# Minibinder variants against RlpA

The starting design is a 65-residue minibinder against the bacterial endolytic peptidoglycan transglycosylase RlpA.

Starting design: GDNDEDYDYAVDAFSKTLKKPMTKKEKKEFKKFLKKRMKPGQGFPEAVLKEHYEKFLKAKAARQQ

Target: MVAAGGTAAIAKTEKGRASWYAMTSRTASGERANPNAMTAAHRRLKFGTRVKVTNKRNGRSVVVCINDRGPFVRGRIIDVTRAAAKELGFIRAGSVMVDVDVVGRETDGCA

Predicted complex (target, then binder):
């Protein structure tokens, strides 16, 4: 049971590695992947969930919308588009440690 | 880059997303297909694995003609 006093037990920072991708095939939500959109894959979050991803190496952050499943690699918690990785500053690194925080669920999808 | 156990995990997890999950033999074949085509560190979302799986099925069907 969630304790009274306004603390939501479901609002946790998820910590792990992020990687990025640039494919245009259909995602698990049925949307076409767009490497220029601010979207991401996550194993469990509902499609349409917006998350703030913070690159722990440099402190930069972006908001992405979940429209796919995965990543299917242990220790990785989110795969972002190329555009999101560019804004976060880890294109060349390929992967970095991140914090992921849910910040909203505003739409019936990401498009 | 990703090691052999990472590919096993990915193929097993992806197989669970399919209407008809892959057999053990198919997983082994698909793993080999992926290892030849994925760059180290590349993201492994369902969209990427699905695209490669479609290519794998096409290649498999072509060899059976």
């Amino acid at each position: 049971m969630v304790a009274a006093g306004g603390t939501a037990a479901i609002a946790k920072t998820e910590k792990g590695r992020a990687s990025w991708y640039a494919m245009t095939s259909r995602t698990a939500s049925g949307e076409r992947a767009n490497p220029n959109a601010m979207t991401a894959a996550h194993r469990r979050l509902k499609f349409g969930t917006r998350v703030k991803v913070t690159n722990k190496r440099n402190g930069r952050s972006v908001v992405v919308c979940i429209n796919d499943r995965g990543p299917f690699v242990r220790g990785r918690i989110i795969d972002v588009t190329r555009a999101a990785a560019k804004e976060l500053g880890f294109i060349r690194a390929g992967s970095v440690m991140v914090d992921v925080d849910v910040v909203g669920r505003e739409t019936d999808g990401c498009a | 880059g990703d090691n052999d156990e990472d590919y096993d995990y990915a193929v097993d997890a992806f197989s669970k997303t399919l209407k008809k999950p892959m057999t053990k033999k198919e997983k082994k074949e698909f793993k080999k297909f992926l290892k030849k085509r994925m760059k180290p560190g590349q993201g492994f979302p369902e969209a990427v694995l699905k695209e490669h799986y479609e290519k794998f099925l096409k290649a498999k069907a072509a060899r059976q003609q």

Binder helix 1 rests on the target loop at Phe72 to Arg74. The binder loop from Gln42 to Pro45 hydrogen-bonds through its backbone to target Trp20, Phe72, Arg76 and Asp79, while helix 3 lies against target residues including Met23, Thr27 and Asp68. All structures and outcomes here are computed, not measured. Each design modifies the best so far, called the parent sequence.

1. A47K+L49H+K50T alters helix 3, where Ala47 contacts target Thr27 and Asp68, Leu49 meets Phe72, and Lys50 grazes Arg26 and Thr27. In this variant, the predicted hold on the target is weaker. No reliable pose emerges, so contacts cannot explain why.

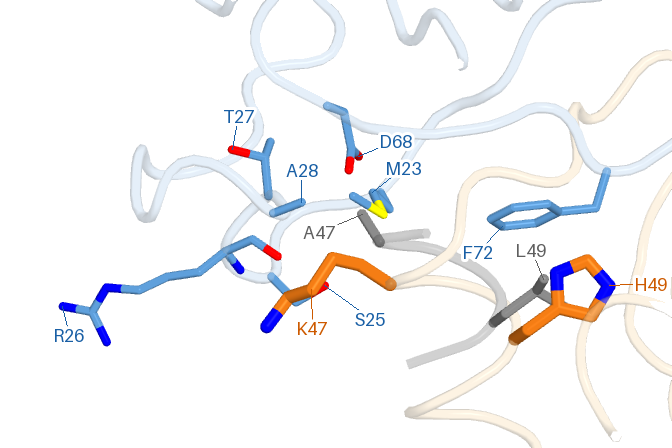
A47K+L49H near target Thr27, Asp68 and Phe72, with old side chains gray, new ones orange and target residues blue. These views use one predicted model apiece and draw its polar contacts as dashes; the text goes by what most predictions agree on, which may be fewer bonds.

2. D2P+A47S+K50R replaces loop residue Asp2, salt-bridged to target Arg76, along with Ala47 and Lys50. It is predicted to be highly beneficial for binding and becomes the parent sequence. Ser47 adds hydrogen bonds to target Asp68 and Ser25, which may outweigh losing the salt bridge and placing Arg50 near positively charged target Arg26. No mutation is tested alone.

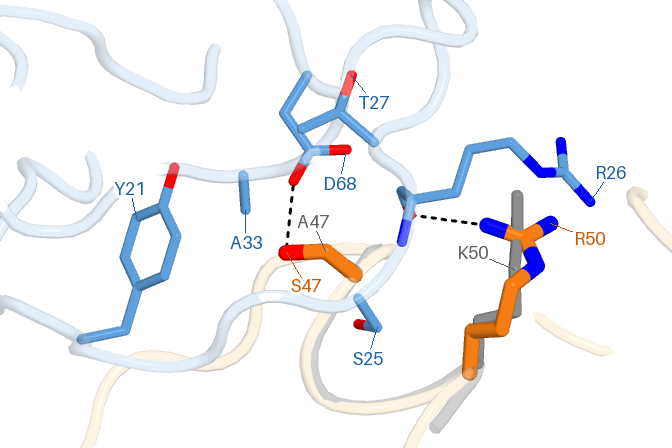
A47S+K50R near target Ser25, Arg26 and Asp68.

3. Y9R+A10K changes helix 1, where Tyr9 leans on target Phe72 and Ala10 brushes it. When the pair is introduced, the modelled complex is much weaker. Its placement is uncertain, but charged side chains may suit this hydrophobic patch poorly.

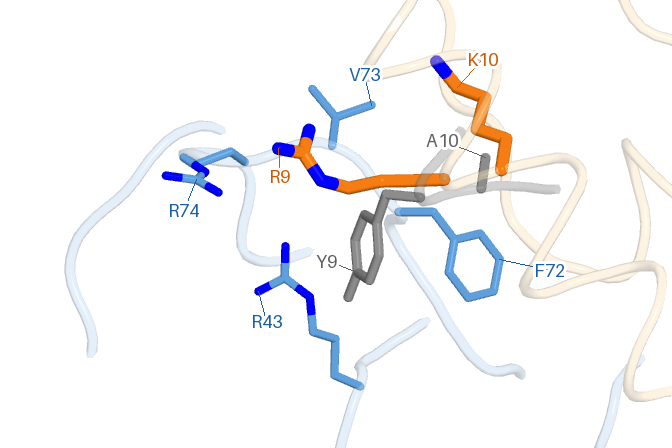
Y9R+A10K near target Phe72, Val73 and Arg74.

4. A10V+P45W enlarges Ala10, beside target Phe72, and loop residue Pro45, against target Tyr21 and Asp79. As far as predicted binding goes, it is strongly detrimental. No dependable pose results; tryptophan may be too bulky here.

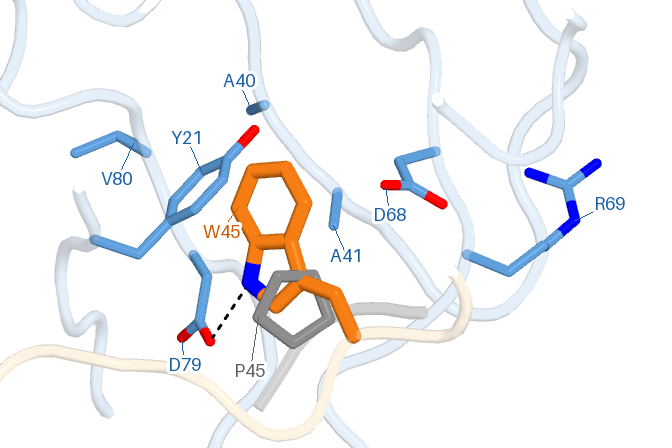
P45W near target Tyr21, Ala41 and Asp79.

5. E5Q+G41I replaces Glu5 in helix 1, which skims target Arg74, and loop residue Gly41, near target Ser19, Arg76 and Gly94. The target is expected to find this design a looser partner. Ile41 reaches target Gly94, but Gln5 has no stable contact. Lost charge attraction or loop flexibility could be responsible.

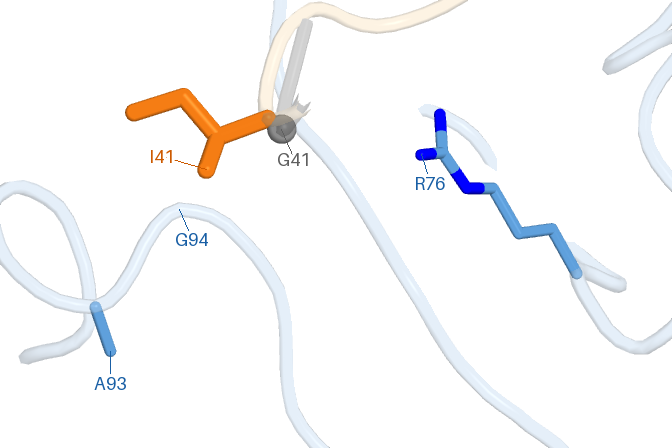
G41I near target Arg76 and Gly94.

6. P45N+E51F changes Pro45, against target Tyr21 and Asp79, and Glu51 in helix 3, against target Met23. The computed call on binding is favorable, and both mutations carry forward. Asn45 hydrogen-bonds to target Asp79 and reaches Ala41, Phe51 stays on Met23, and binder Asp6 gains a hydrogen bond to the target Arg74 backbone. Giving Asp79 a polar partner plausibly helps, though Phe51 may also contribute.

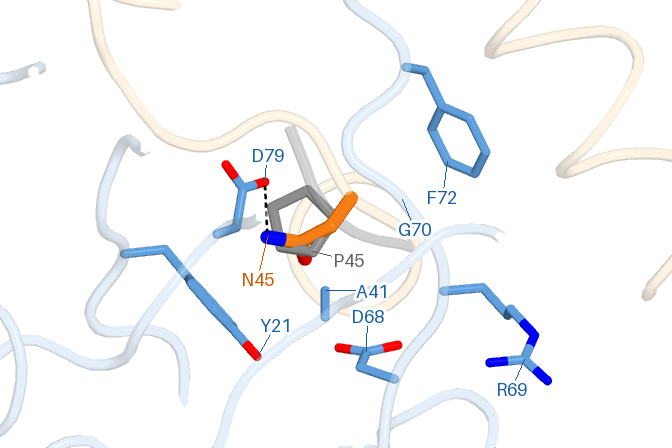
P45N near target Tyr21, Ala41 and Asp79.

7. G43A+F51N replaces loop residue Gly43, backbone-bonded to target Trp20, and Phe51, on target Met23. In this variant, the predicted hold is far weaker. Asn51 still meets Met23, but backbone hydrogen bonds to target Trp20, Asp79 and Asp68 disappear. The added methyl at position 43, now against target Tyr21, may displace the loop.

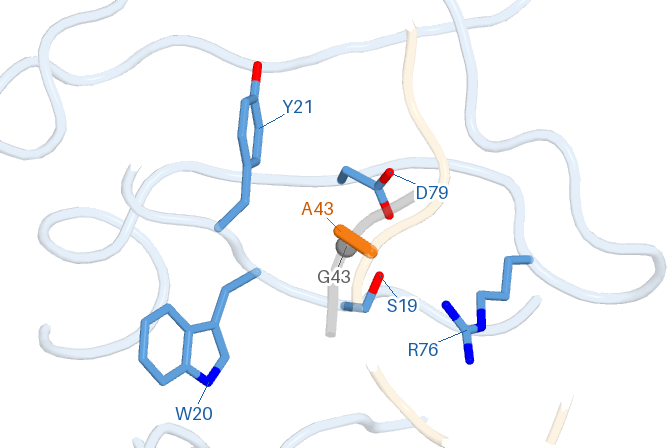
G43A near target Trp20 and Tyr21.

8. Q42L+N45I replaces loop residues that hydrogen-bond to target Arg76 and Asp79, respectively. Relative to the parent sequence, it is predicted to be detrimental to binding. Both bonds vanish while Ile45 adds contact with target Gly70 and Pro71, suggesting that packing does not compensate for them.

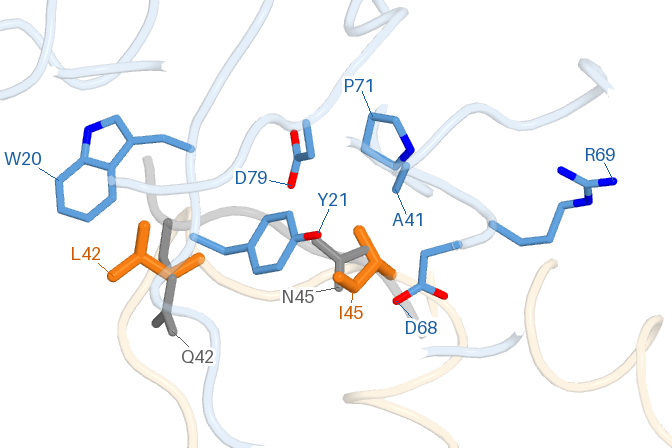
Q42L+N45I near target Trp20, Pro71 and Asp79.

9. N45L+V48L+R50Y changes Asn45, bonded to target Asp79; Val48, on target Tyr21 and Met23; and Arg50, now bonded to the target Arg26 backbone. With these introduced, the modelled complex is much weaker. Leu45 loses the hydrogen bond, Leu48 leaves Tyr21, and Tyr50 finds no steady partner. Any of these losses could matter.

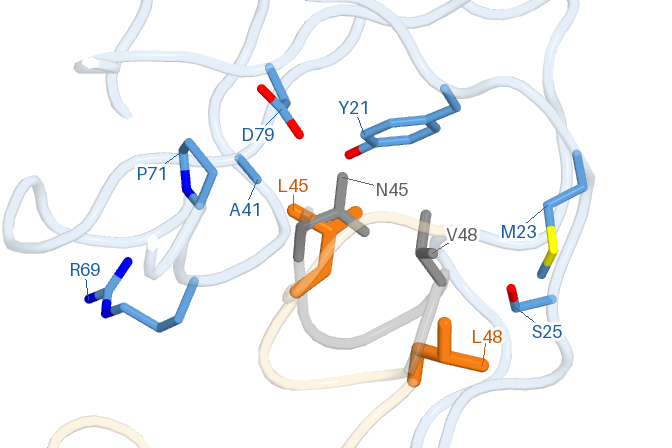
N45L+V48L near target Tyr21, Met23 and Asp79.

10. N45L+E46N changes Asn45 again, plus Glu46 in helix 3, which touches target Ala28 and bonds to the Arg69 backbone. For predicted binding, the pair is strongly detrimental. Asn46 keeps those contacts and adds packing, but Leu45 cannot hydrogen-bond through its side chain, perhaps leaving target Asp79 poorly satisfied.

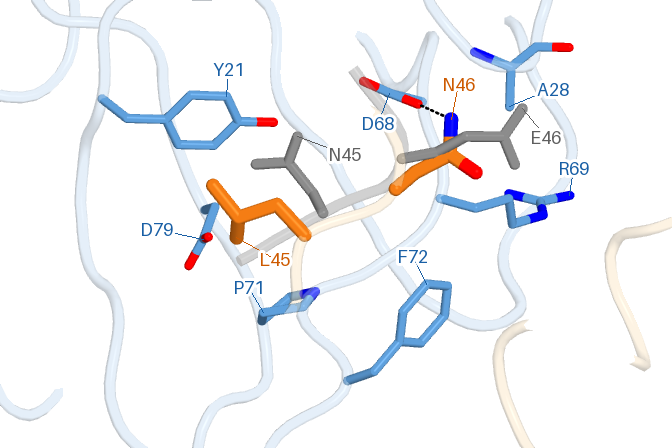
N45L+E46N near target Arg69, Phe72 and Asp79.

11. Q42W+R50D replaces Gln42 and Arg50, bonded to target Arg76 and Arg26, respectively. The target is expected to find this a much looser partner. Trp42 keeps its backbone bond, whereas Asp50 only grazes target Ser25 and Arg26. Aspartate may be too short despite its complementary charge, though tryptophan could also carry a cost.

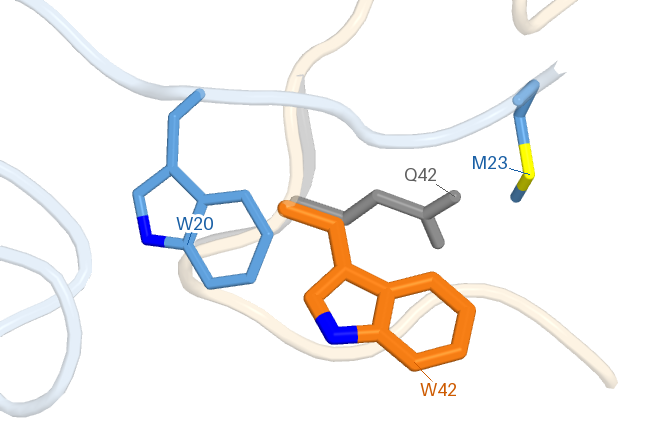
Q42W near target Trp20 and Met23.

12. A10E+F51Q changes Ala10, on target Phe72, and Phe51, on target Met23. The computed call is strongly unfavorable. Gln51 retains Met23 and bonds to target Thr24. Glu10 bonds to the target backbone at Phe72 and Val73, while binder Phe44 loses its backbone bond to Phe72, suggesting competition for that loop.

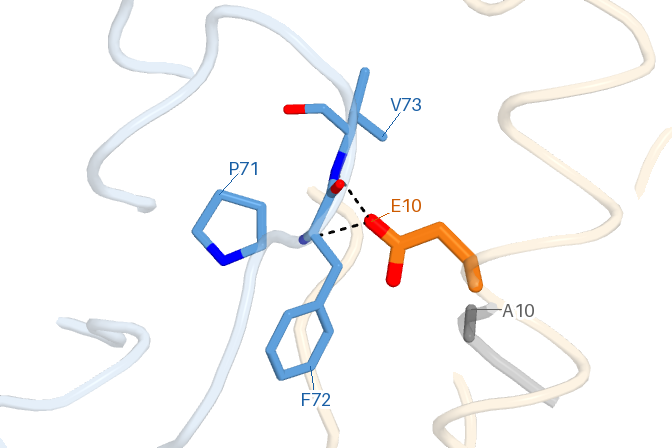
A10E near target Phe72 and Val73.

13. E46I+S47G+R50Q alters helix 3 residues whose target partners include Ala28, Asp68 and Arg26, respectively. In this variant, the predicted hold is about unchanged, and the parent sequence stays. Backbone bonds from positions 46 and 47 survive. Ile46 adds packing against target Arg69 and Phe72, and Gln50 against Ser25, possibly offsetting the lost side-chain bonds.

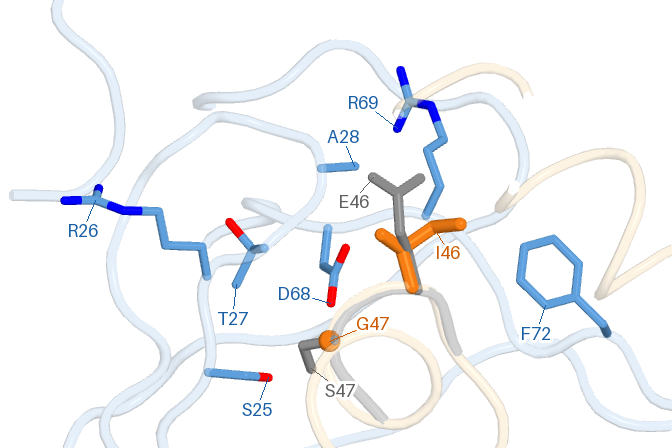
E46I+S47G near target Ala28, Asp68 and Phe72.

14. Q42E+F51H replaces Gln42, backbone-bonded to target Arg76, and Phe51, on target Met23. It is predicted to be highly detrimental to binding. Both contacts persist, but binder Arg50 loses its bond to target Arg26, and binder Pro2 and Asn45 lose some packing. The local contacts do not explain these shifts.

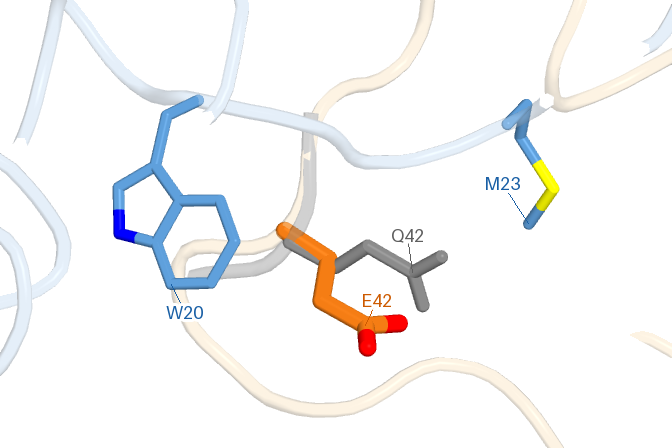
Q42E near target Trp20 and Met23.

15. E5K+F51I+H52F changes Glu5, near target Arg74, along with Phe51 and His52, which respectively rest on and graze target Met23. When these are introduced, the modelled complex is much weaker. Only Ile51 keeps a steady contact. Repulsion between Lys5 and target Arg74 is one possible cause.

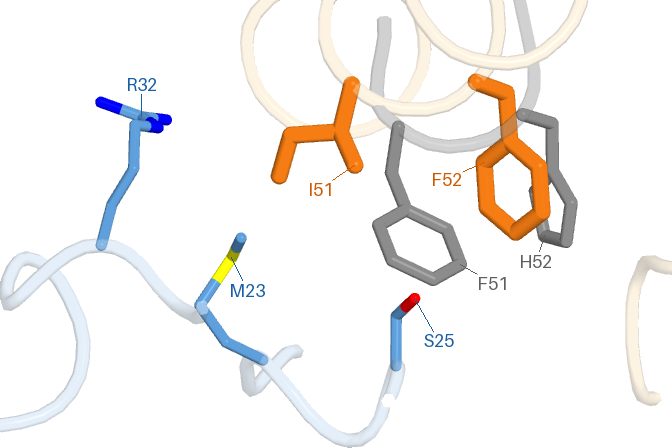
F51I+H52F near target Met23 and Ser25.

16. F44W+E46K changes loop residue Phe44, against target Phe72 and Val73, and Glu46, against target Ala28. As far as predicted binding goes, it is detrimental. Both positions keep their backbone bonds, but Trp44 stops packing against Phe72, and binder Pro2 and Asp6 leave Val73. The larger ring may fit less well.

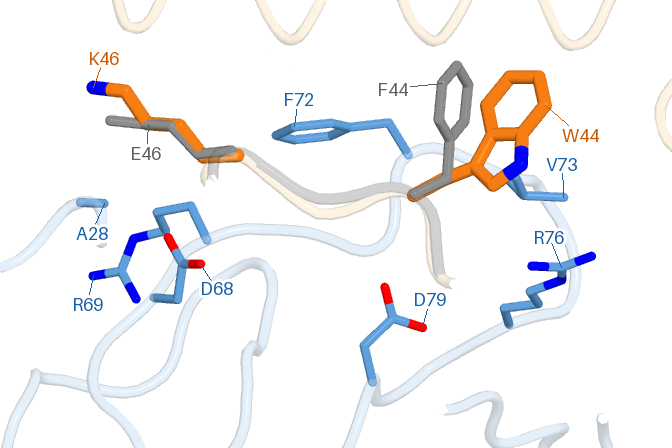
F44W+E46K near target Arg69, Phe72 and Val73.

17. D6E+F51H changes Asp6 in helix 1, which touches target Val73 and both salt-bridges and hydrogen-bonds to Arg74, and Phe51, on target Met23. The target is expected to find this a tighter partner, and both mutations are kept. Glu6 retains the packing and hydrogen bond without the salt bridge, and His51 stays on Met23. Since F51H also appears in design 14, the contrast points to D6E helping, Q42E hurting, or both. Contacts leave the gain unexplained.

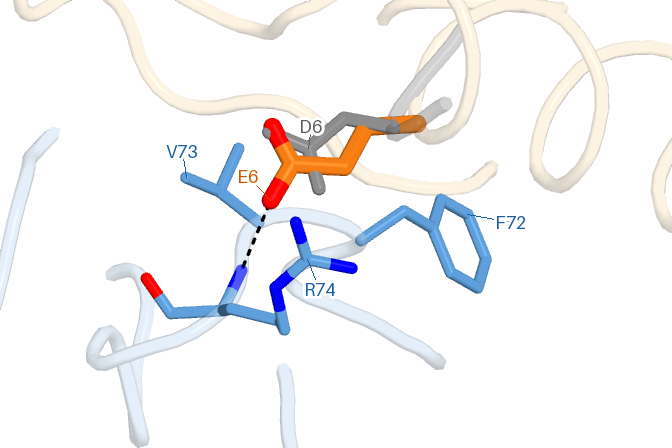
D6E near target Val73 and Arg74.

The best design overall is design 17, carrying D2P+D6E+P45N+A47S+K50R+E51H relative to the start. Its predicted binding is far better than the starting design's, and its interface is confidently modelled.

Final design: GPNDEEYDYAVDAFSKTLKKPMTKKEKKEFKKFLKKRMKPGQGFNESVLRHHYEKFLKAKAARQQ

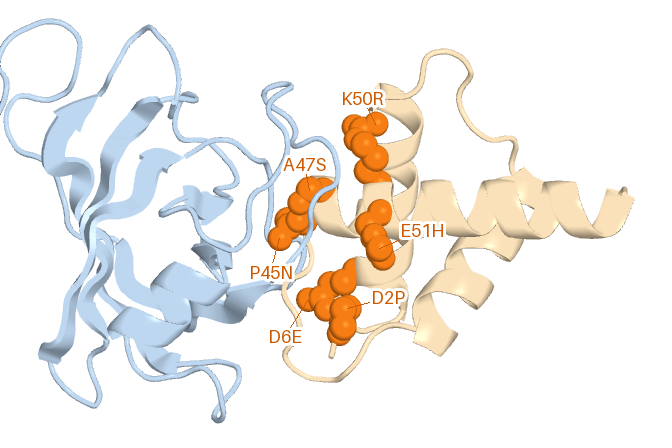
The final complex, with the target pale blue, the binder pale orange and side chains that differ from the start as orange spheres.

The predictions favor a binder whose backbone at positions 42 to 47 hydrogen-bonds closely to the target, with glutamine at 42, glycine at 43 and asparagine at 45 facing target Asp79. Position 47 appears to need a small residue, with serine able to bond to target Asp68. Binder Tyr9, Ala10, Phe44 and Leu49 give target Phe72 hydrophobic surroundings, and Val48 covers target Tyr21 and Met23. At the edges, long polar side chains suit the target backbone: binder Glu6 reaches target Arg74, and binder Arg50 reaches target Arg26. Histidine or phenylalanine can serve at 51 against target Met23.

The predictions disfavor charge at 9 and 10, large hydrophobic residues at 45, and replacement of Gln42 or Gly43. Because every design combines mutations, these single-position preferences remain inferences.